The starting design is a nanobody (VHH) modelled against a Dabb family protein from Actinomycetes. It sits with all three CDRs on a patch where a target helix runs through a short loop into a strand.

Target sequence: MFHHIMRFSLQDGLTVAERDEVCRQIRSLVDLPMVISSSVCQDLGNPANGFSHTAIVLFEGSADYLSYLTDPDHAVIIDFVIPRWKKAMFCDASDEFDPTLYDRIRKTISEMASTPKIIEHIAAITA

Starting nanobody: QVQLQESGGGLVQPGGSLRLSCAASGTNLALGRVGWYRQAPGKERELVASISSNDKTNYAESVEGRFTISRDNVKNTLYLQMNSLKPEDTAMYYCRDGLTRSWGQGTQVTVSS

This is the structural model for those sequences.
Amino acid sequence: MFHHIMRFSLQDGLTVAERDEVCRQIRSLVDLPMVISSSVCQDLGNPANGFSHTAIVLFEGSADYLSYLTDPDHAVIIDFVIPRWKKAMFCDASDEFDPTLYDRIRKTISEMASTPKIIEHIAAITA
Amino acid sequence: QVQLQESGGGLVQPGGSLRLSCAASGTNLALGRVGWYRQAPGKERELVASISSNDKTNYAESVEGRFTISRDNVKNTLYLQMNSLKPEDTAMYYCRDGLTRSWGQGTQVTVSS
């Protein structure tokens, strides 16, 4: 089981409808065949950390997650979602305990179909 | 305890139809991706069809247009309608619940003249 966990907040100035659409788009990741489930919930961590939402996307294993990262339909979704995030934290976990997995994930992220601008924004909001 | 029970397999002539059922207990098939897999003698188990919690379907290329996956959330049952069956569809068919990583025992489908 591979757990892709994201804590995030939304850009200021989004309407209620725009905020709901971000959540709907993340939930729609379940429509990708390698995804077991996708949820978006209220973040109940310390409010001082500045996160409002937690998303959890589940995969059977790391190979499914790597396939997901380069999937064109995934790229369409994150090209919409990521610009609307203000702050984010990623916490990926695998029950495989594979010491090579972190480097393989980083390499695969460099191969994502999303534009370089989206990839730069991910880095900017996770620092 | 999760239990997945397949039924509806059998012997059928080419061009015929079968409907497979998978009744689930100890899990809710509506919560995650669920699907049908098959394994022919001497081959690896392969995905046939899956359905998401949003009812979006995914099919193997070899069965698209001939097979239809569906789920009844009230009965907690997964179905596979198989039409225009071919000898190459001969396999043991398994139900899979992705959330619990559970398999059924399988039901045999044999297509021969």

Numbering is sequential along each chain, with no antibody scheme applied. In CDR1, Arg33 hydrogen bonds to the target backbone between Val30 and Val35. CDR2 gathers around target Asp31 and Pro33. In CDR3, Leu99 rests on target Ile36, while Arg96 and Arg101 pair with target Glu60 and Asp95. All structures and effects here come from computational prediction, and real binding may differ.

The first candidate, G32R in CDR1, is predicted to impair binding. Gly32 only grazes target Ile36, and with arginine there the nanobody cannot be placed with confidence. There may be too little room for a long side chain. The starting design remains the running best.

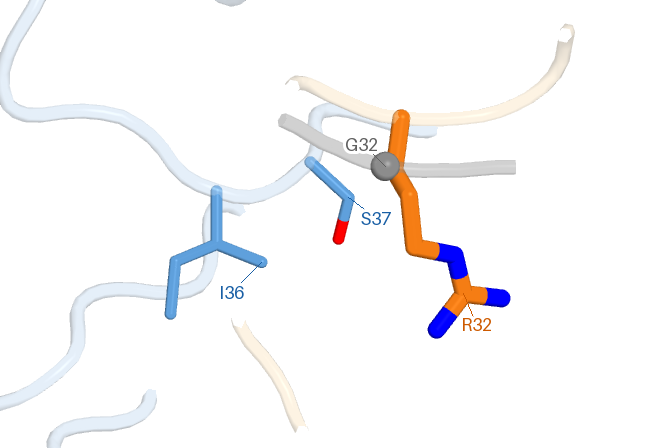
G32R near target Ile36 and Ser37, with the old side chain in gray, the new one in orange and target residues in blue. Each close-up shows one of several predicted models, with close polar atoms joined by dashes; the discussion ignores those that don't recur across predictions.

R96K in CDR3 is predicted to be beneficial and becomes the running best. Arginine and lysine both form a salt bridge with target Glu60, so the contacts do not explain the preference.

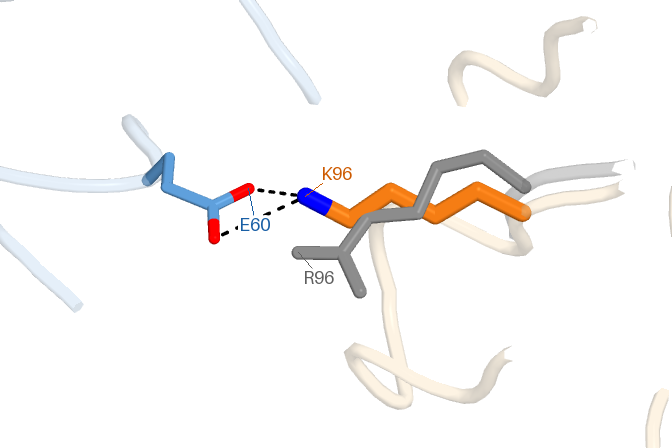
R96K beside target Glu60.

T57A/N58H/G98K, spanning CDR2 and CDR3, is predicted to improve binding, and all three edits carry forward. Binder position 57 has no consistent contact either way, and His58 lies against target Pro33 as the asparagine does. Where Gly98 merely brushes the target, Lys98 lies along Ile36 and Glu60 and forms salt bridges with Glu60 and Asp64. Meanwhile, binder Arg33 lets go of target Ile36, and binder Ser52 of target Val30. The new charge pairs plausibly outweigh those losses, although this candidate cannot separate the edits.

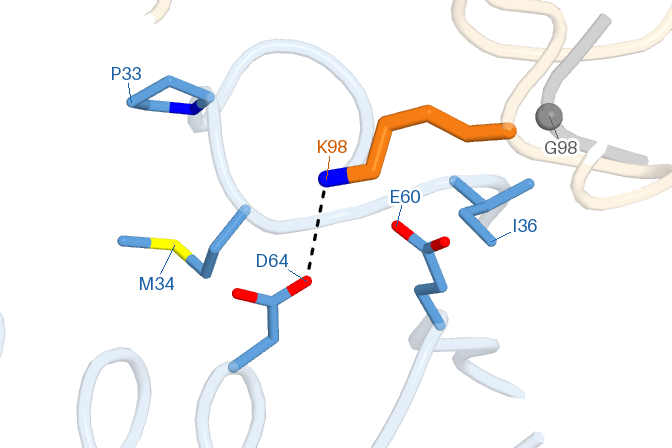
G98K with target Pro33, Met34, Ile36, Glu60 and Asp64.

For R33K/S50N, the predicted effect is positive, and the pair joins the running best. In CDR1, Lys33 keeps arginine's hydrogen bonds to the backbone of target Val30, Leu32 and Val35 but gives up Pro33. In CDR2, where Ser50 has no lasting contact, Asn50 takes over that proline, touching it and bonding to its backbone. Two residues now share the target loop, and neither edit can be credited alone.

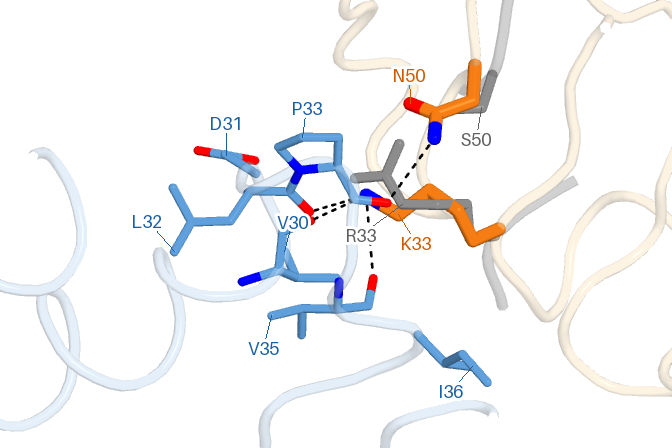
R33K/S50N along target Val30, Asp31, Leu32, Pro33, Val35 and Ile36.

H58N/K98L is predicted to be strongly deleterious and is dropped. Binder Asn58 stays on target Pro33 and adds a hydrogen bond to the backbone of Asp31. Binder Leu98 still touches target Ile36 but has no charge to offer Glu60 and Asp64. The missing salt bridges are the likelier cause, though two edits leave that uncertain.

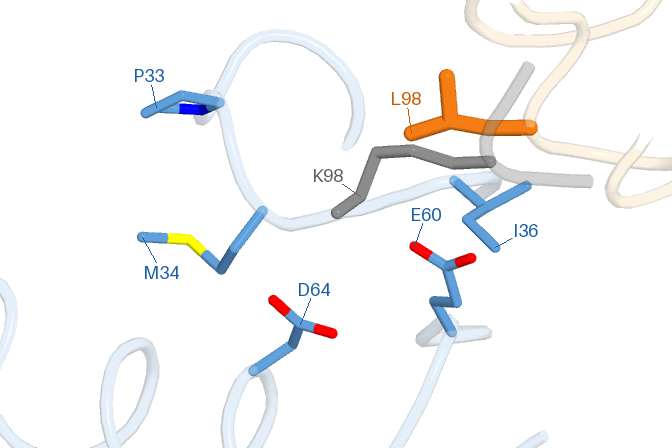
K98L among target Pro33, Met34, Ile36, Glu60 and Asp64.

With S53V in CDR2, the nanobody is predicted to bind more tightly. Serine hardly reaches target Val30, whereas valine settles against it, and binder Lys33 also gains contact with target Ile36. A small hydrophobic side chain probably suits this nonpolar spot on the helix better than a hydroxyl does. This candidate becomes the running best.

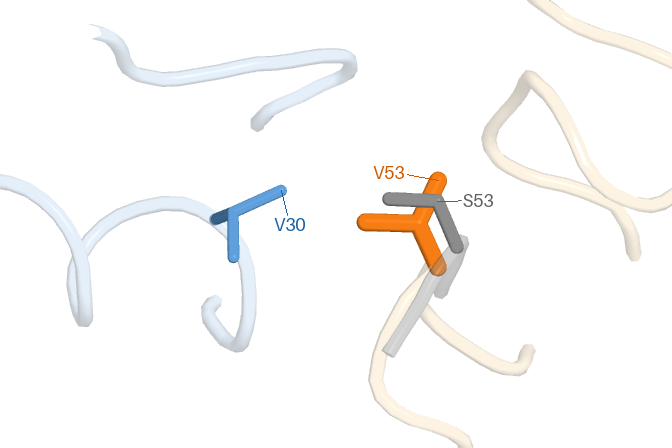
S53V next to target Val30.

N54L/L99P/R101E has a strongly negative predicted effect and is not kept. In the running best, Asn54 hydrogen bonds to target Asp31, Leu99 covers target Ile36, and Arg101 touches target Met1 and Glu60 while pairing with Asp95. The candidate has no reliable binding pose. It removes a hydrogen bond donor, constrains the CDR3 backbone and brings a negative charge toward acidic residues, any of which could be responsible.

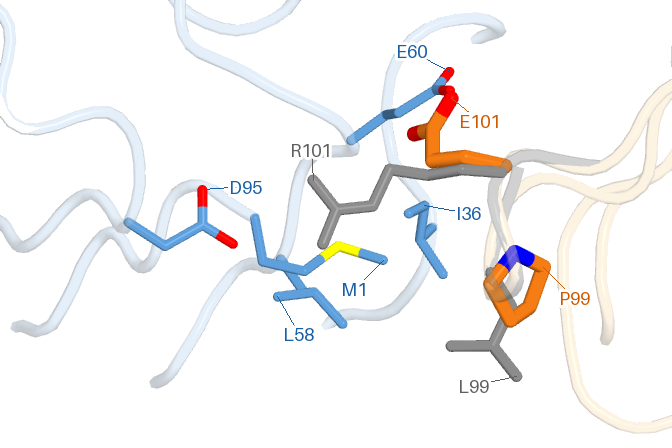
R101E and L99P laid onto the earlier design's pose, with target Met1, Ile36, Leu58, Glu60 and Asp95.

K33H in CDR1 is predicted to impair binding severely, so lysine stays. Histidine touches target Ile36 but makes none of lysine's hydrogen bonds to the backbone of Val30, Leu32 and Val35. Its short, rigid side chain probably cannot put a donor among those carbonyls. CDR3 is affected too: Lys98 loses its salt bridge to target Glu60, while Arg101 gains a bond to that residue's backbone.

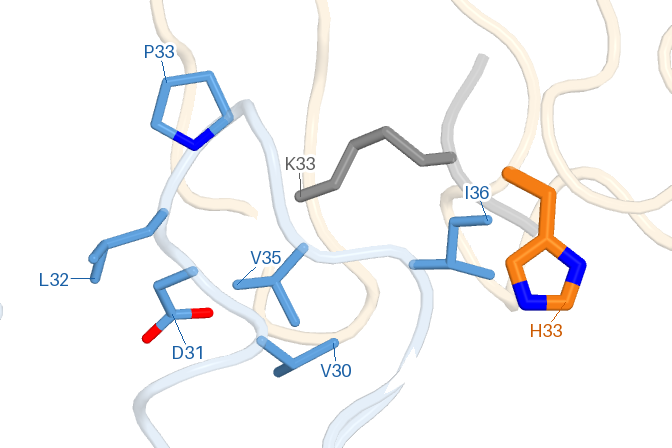
K33H beside target Val30, Leu32, Pro33, Val35 and Ile36.

The S52D candidate is predicted to bind far more weakly and is set aside. Ser52 in CDR2 sits against target Asp31 and hydrogen bonds to it, whereas the aspartate version yields no trustworthy complex. The likely trouble is that a hydroxyl partner for Asp31 becomes a carboxylate that repels it.

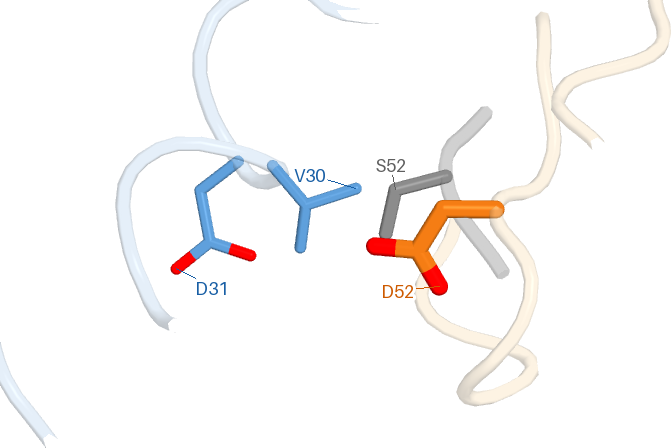
S52D with target Val30 and Asp31.

N54Y, also in CDR2, is predicted to be strongly deleterious and is discarded. Tyrosine leans on target Val30 instead of hydrogen bonding to Asp31. Binder Ser52 loses its own bond to Asp31, and binder Val53 and Lys33 come off target Val30 and Ile36, respectively. A new salt bridge from binder Lys56 to Asp31 apparently cannot make up for the disrupted hydrogen bonds.

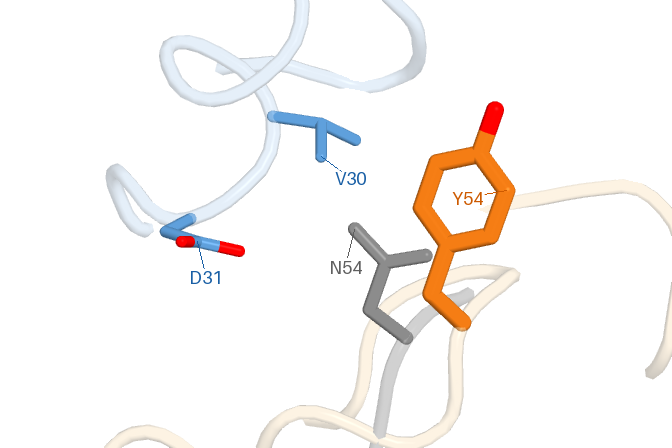
N54Y near target Val30 and Asp31.

For N54L alone, the predicted effect is strongly negative, and the running best stands. Leucine also trades the bond to target Asp31 for contact with Val30, which binder Val53 loses. Binder Ser52 keeps its hydrogen bond this time, suggesting that the polar contact from position 54 matters in its own right.

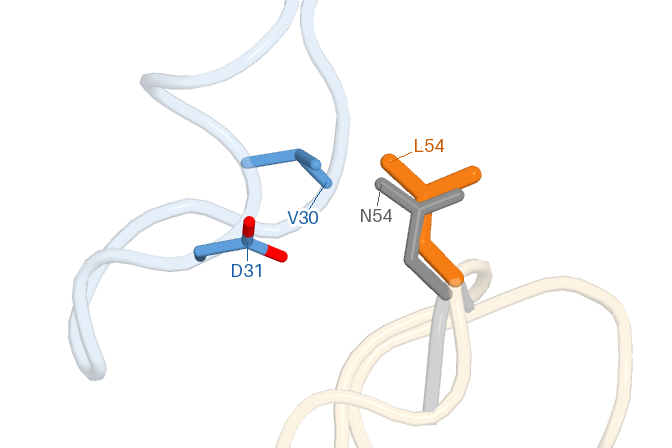
N54L beside target Val30 and Asp31.

K98L on its own is predicted to impair binding greatly and is not carried forward. Leucine preserves the contact with target Ile36 but loses the salt bridges to Glu60 and Asp64, and binder Arg101 slips off Glu60 as well. With binder His58 unchanged, the loss can be assigned to position 98. Lysine seems to suit this site because its hydrocarbon stem can lie on the isoleucine while its charged tip reaches the acids.

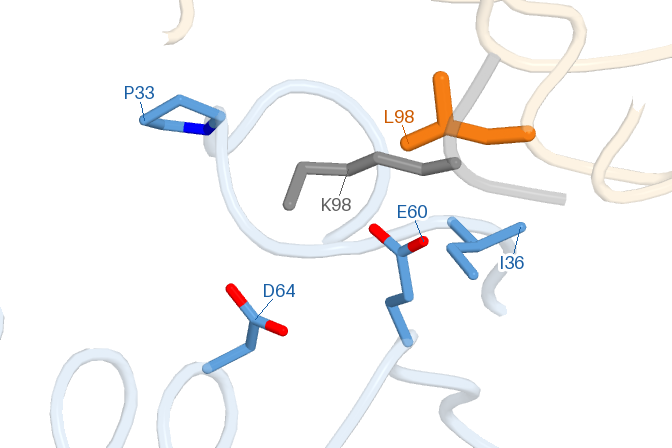
K98L with target Pro33, Ile36, Glu60 and Asp64.

K33I is predicted to be highly deleterious, leaving the running best unchanged. No dependable pose emerges, so there are no new contacts to read. Isoleucine's branched, nonpolar side chain cannot replace lysine's hydrogen bonds to the target backbone, which probably contributes.

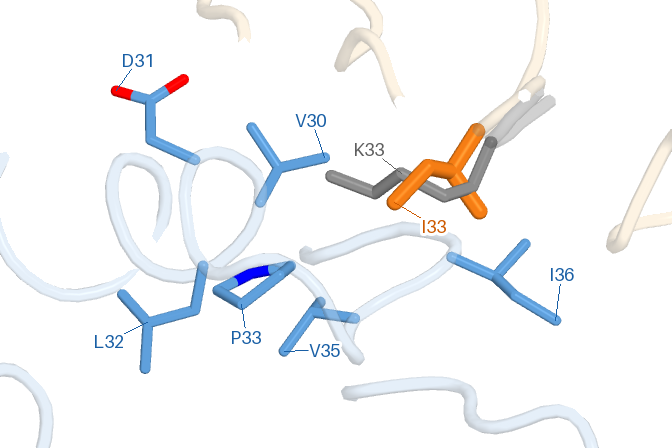
K33I near target Val30, Leu32, Pro33, Val35 and Ile36.

With K33L, the nanobody is predicted to bind more weakly, and lysine is again retained. Leucine rests against target Met34 and Ile36 without the backbone hydrogen bonds. Binder Asn50 stops packing against target Pro33, while binder His58 gains contacts with target Asp31 and Leu32. These new contacts may explain why the penalty is milder than with histidine or isoleucine.

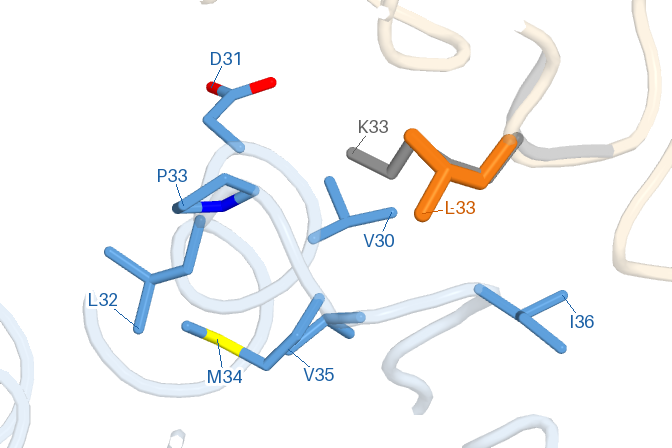
K33L along the target stretch from Val30 to Ile36, including Met34.

S52D/N54H has a large negative predicted effect and is dropped. It replaces both CDR2 side chains that hydrogen bond to target Asp31, and the nanobody's placement becomes uncertain. S52D alone already carries a heavy penalty, so this says little about histidine at position 54.

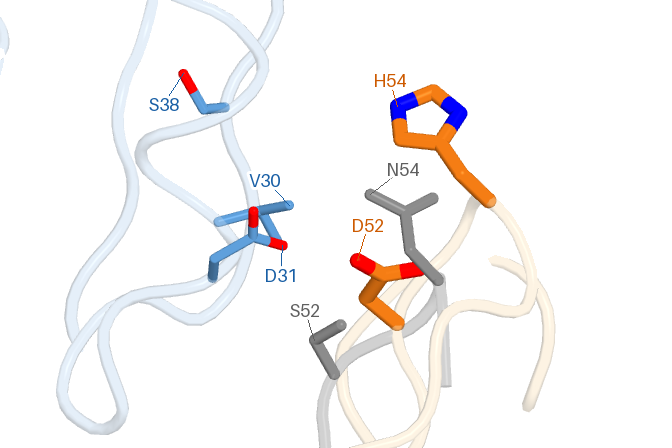
S52D/N54H with target Val30, Asp31 and Ser38.

N54R is predicted to be roughly neutral, so the running best keeps asparagine. Arginine replaces the hydrogen bond to target Asp31 with a salt bridge and takes over contact with target Val30 from binder Val53. Tyrosine and leucine cost Val53 the same contact but fare much worse, which points to engagement of Asp31 as the main requirement at this position.

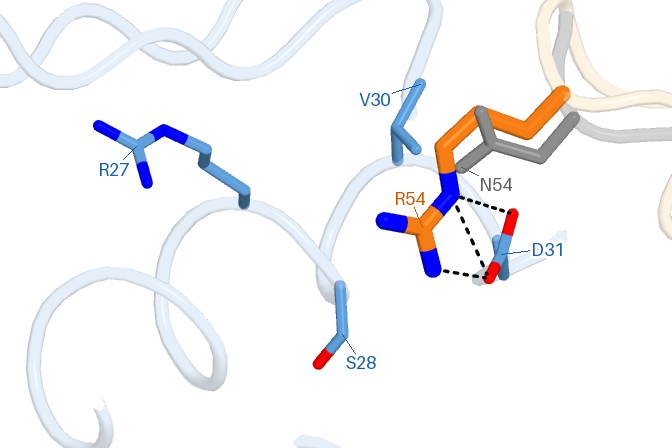
N54R among target Arg27, Ser28, Val30 and Asp31.

The best design overall carries R33K/S50N/S53V/T57A/N58H/R96K/G98K. It is predicted to bind far more tightly than the starting nanobody, and its interface is modelled with confidence.

Final sequence: QVQLQESGGGLVQPGGSLRLSCAASGTNLALGKVGWYRQAPGKERELVANISVNDKAHYAESVEGRFTISRDNVKNTLYLQMNSLKPEDTAMYYCKDKLTRSWGQGTQVTVSS

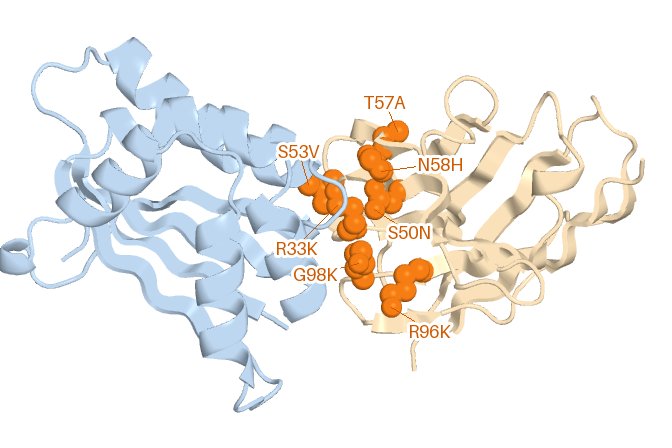
The whole final complex, with the target in pale blue, the binder in pale orange and side chains that differ from the start as orange spheres.

Against this target, the predictions favor hydrogen bond donors and positive charges arranged around a few hydrophobic contacts. Binder position 33 needs a long, charged donor such as lysine to reach the backbone of target Val30, Leu32 and Val35, with binder Asn50 and His58 covering target Pro33. Target Asp31 calls for serine at binder position 52 and asparagine or arginine at 54. In CDR3, Lys96, Lys98 and Arg101 match the acidic surface of target Glu60, Asp64 and Asp95. Hydrophobic side chains fit at binder Val53 and Leu99, against target Val30 and Ile36.

The predictions disfavor arginine in place of binder Gly32, aspartate at 52, and histidine or aliphatic residues at 33. They also argue against giving up the polar contacts at 54 or 98 for hydrophobic packing, even when the new side chain still touches the target.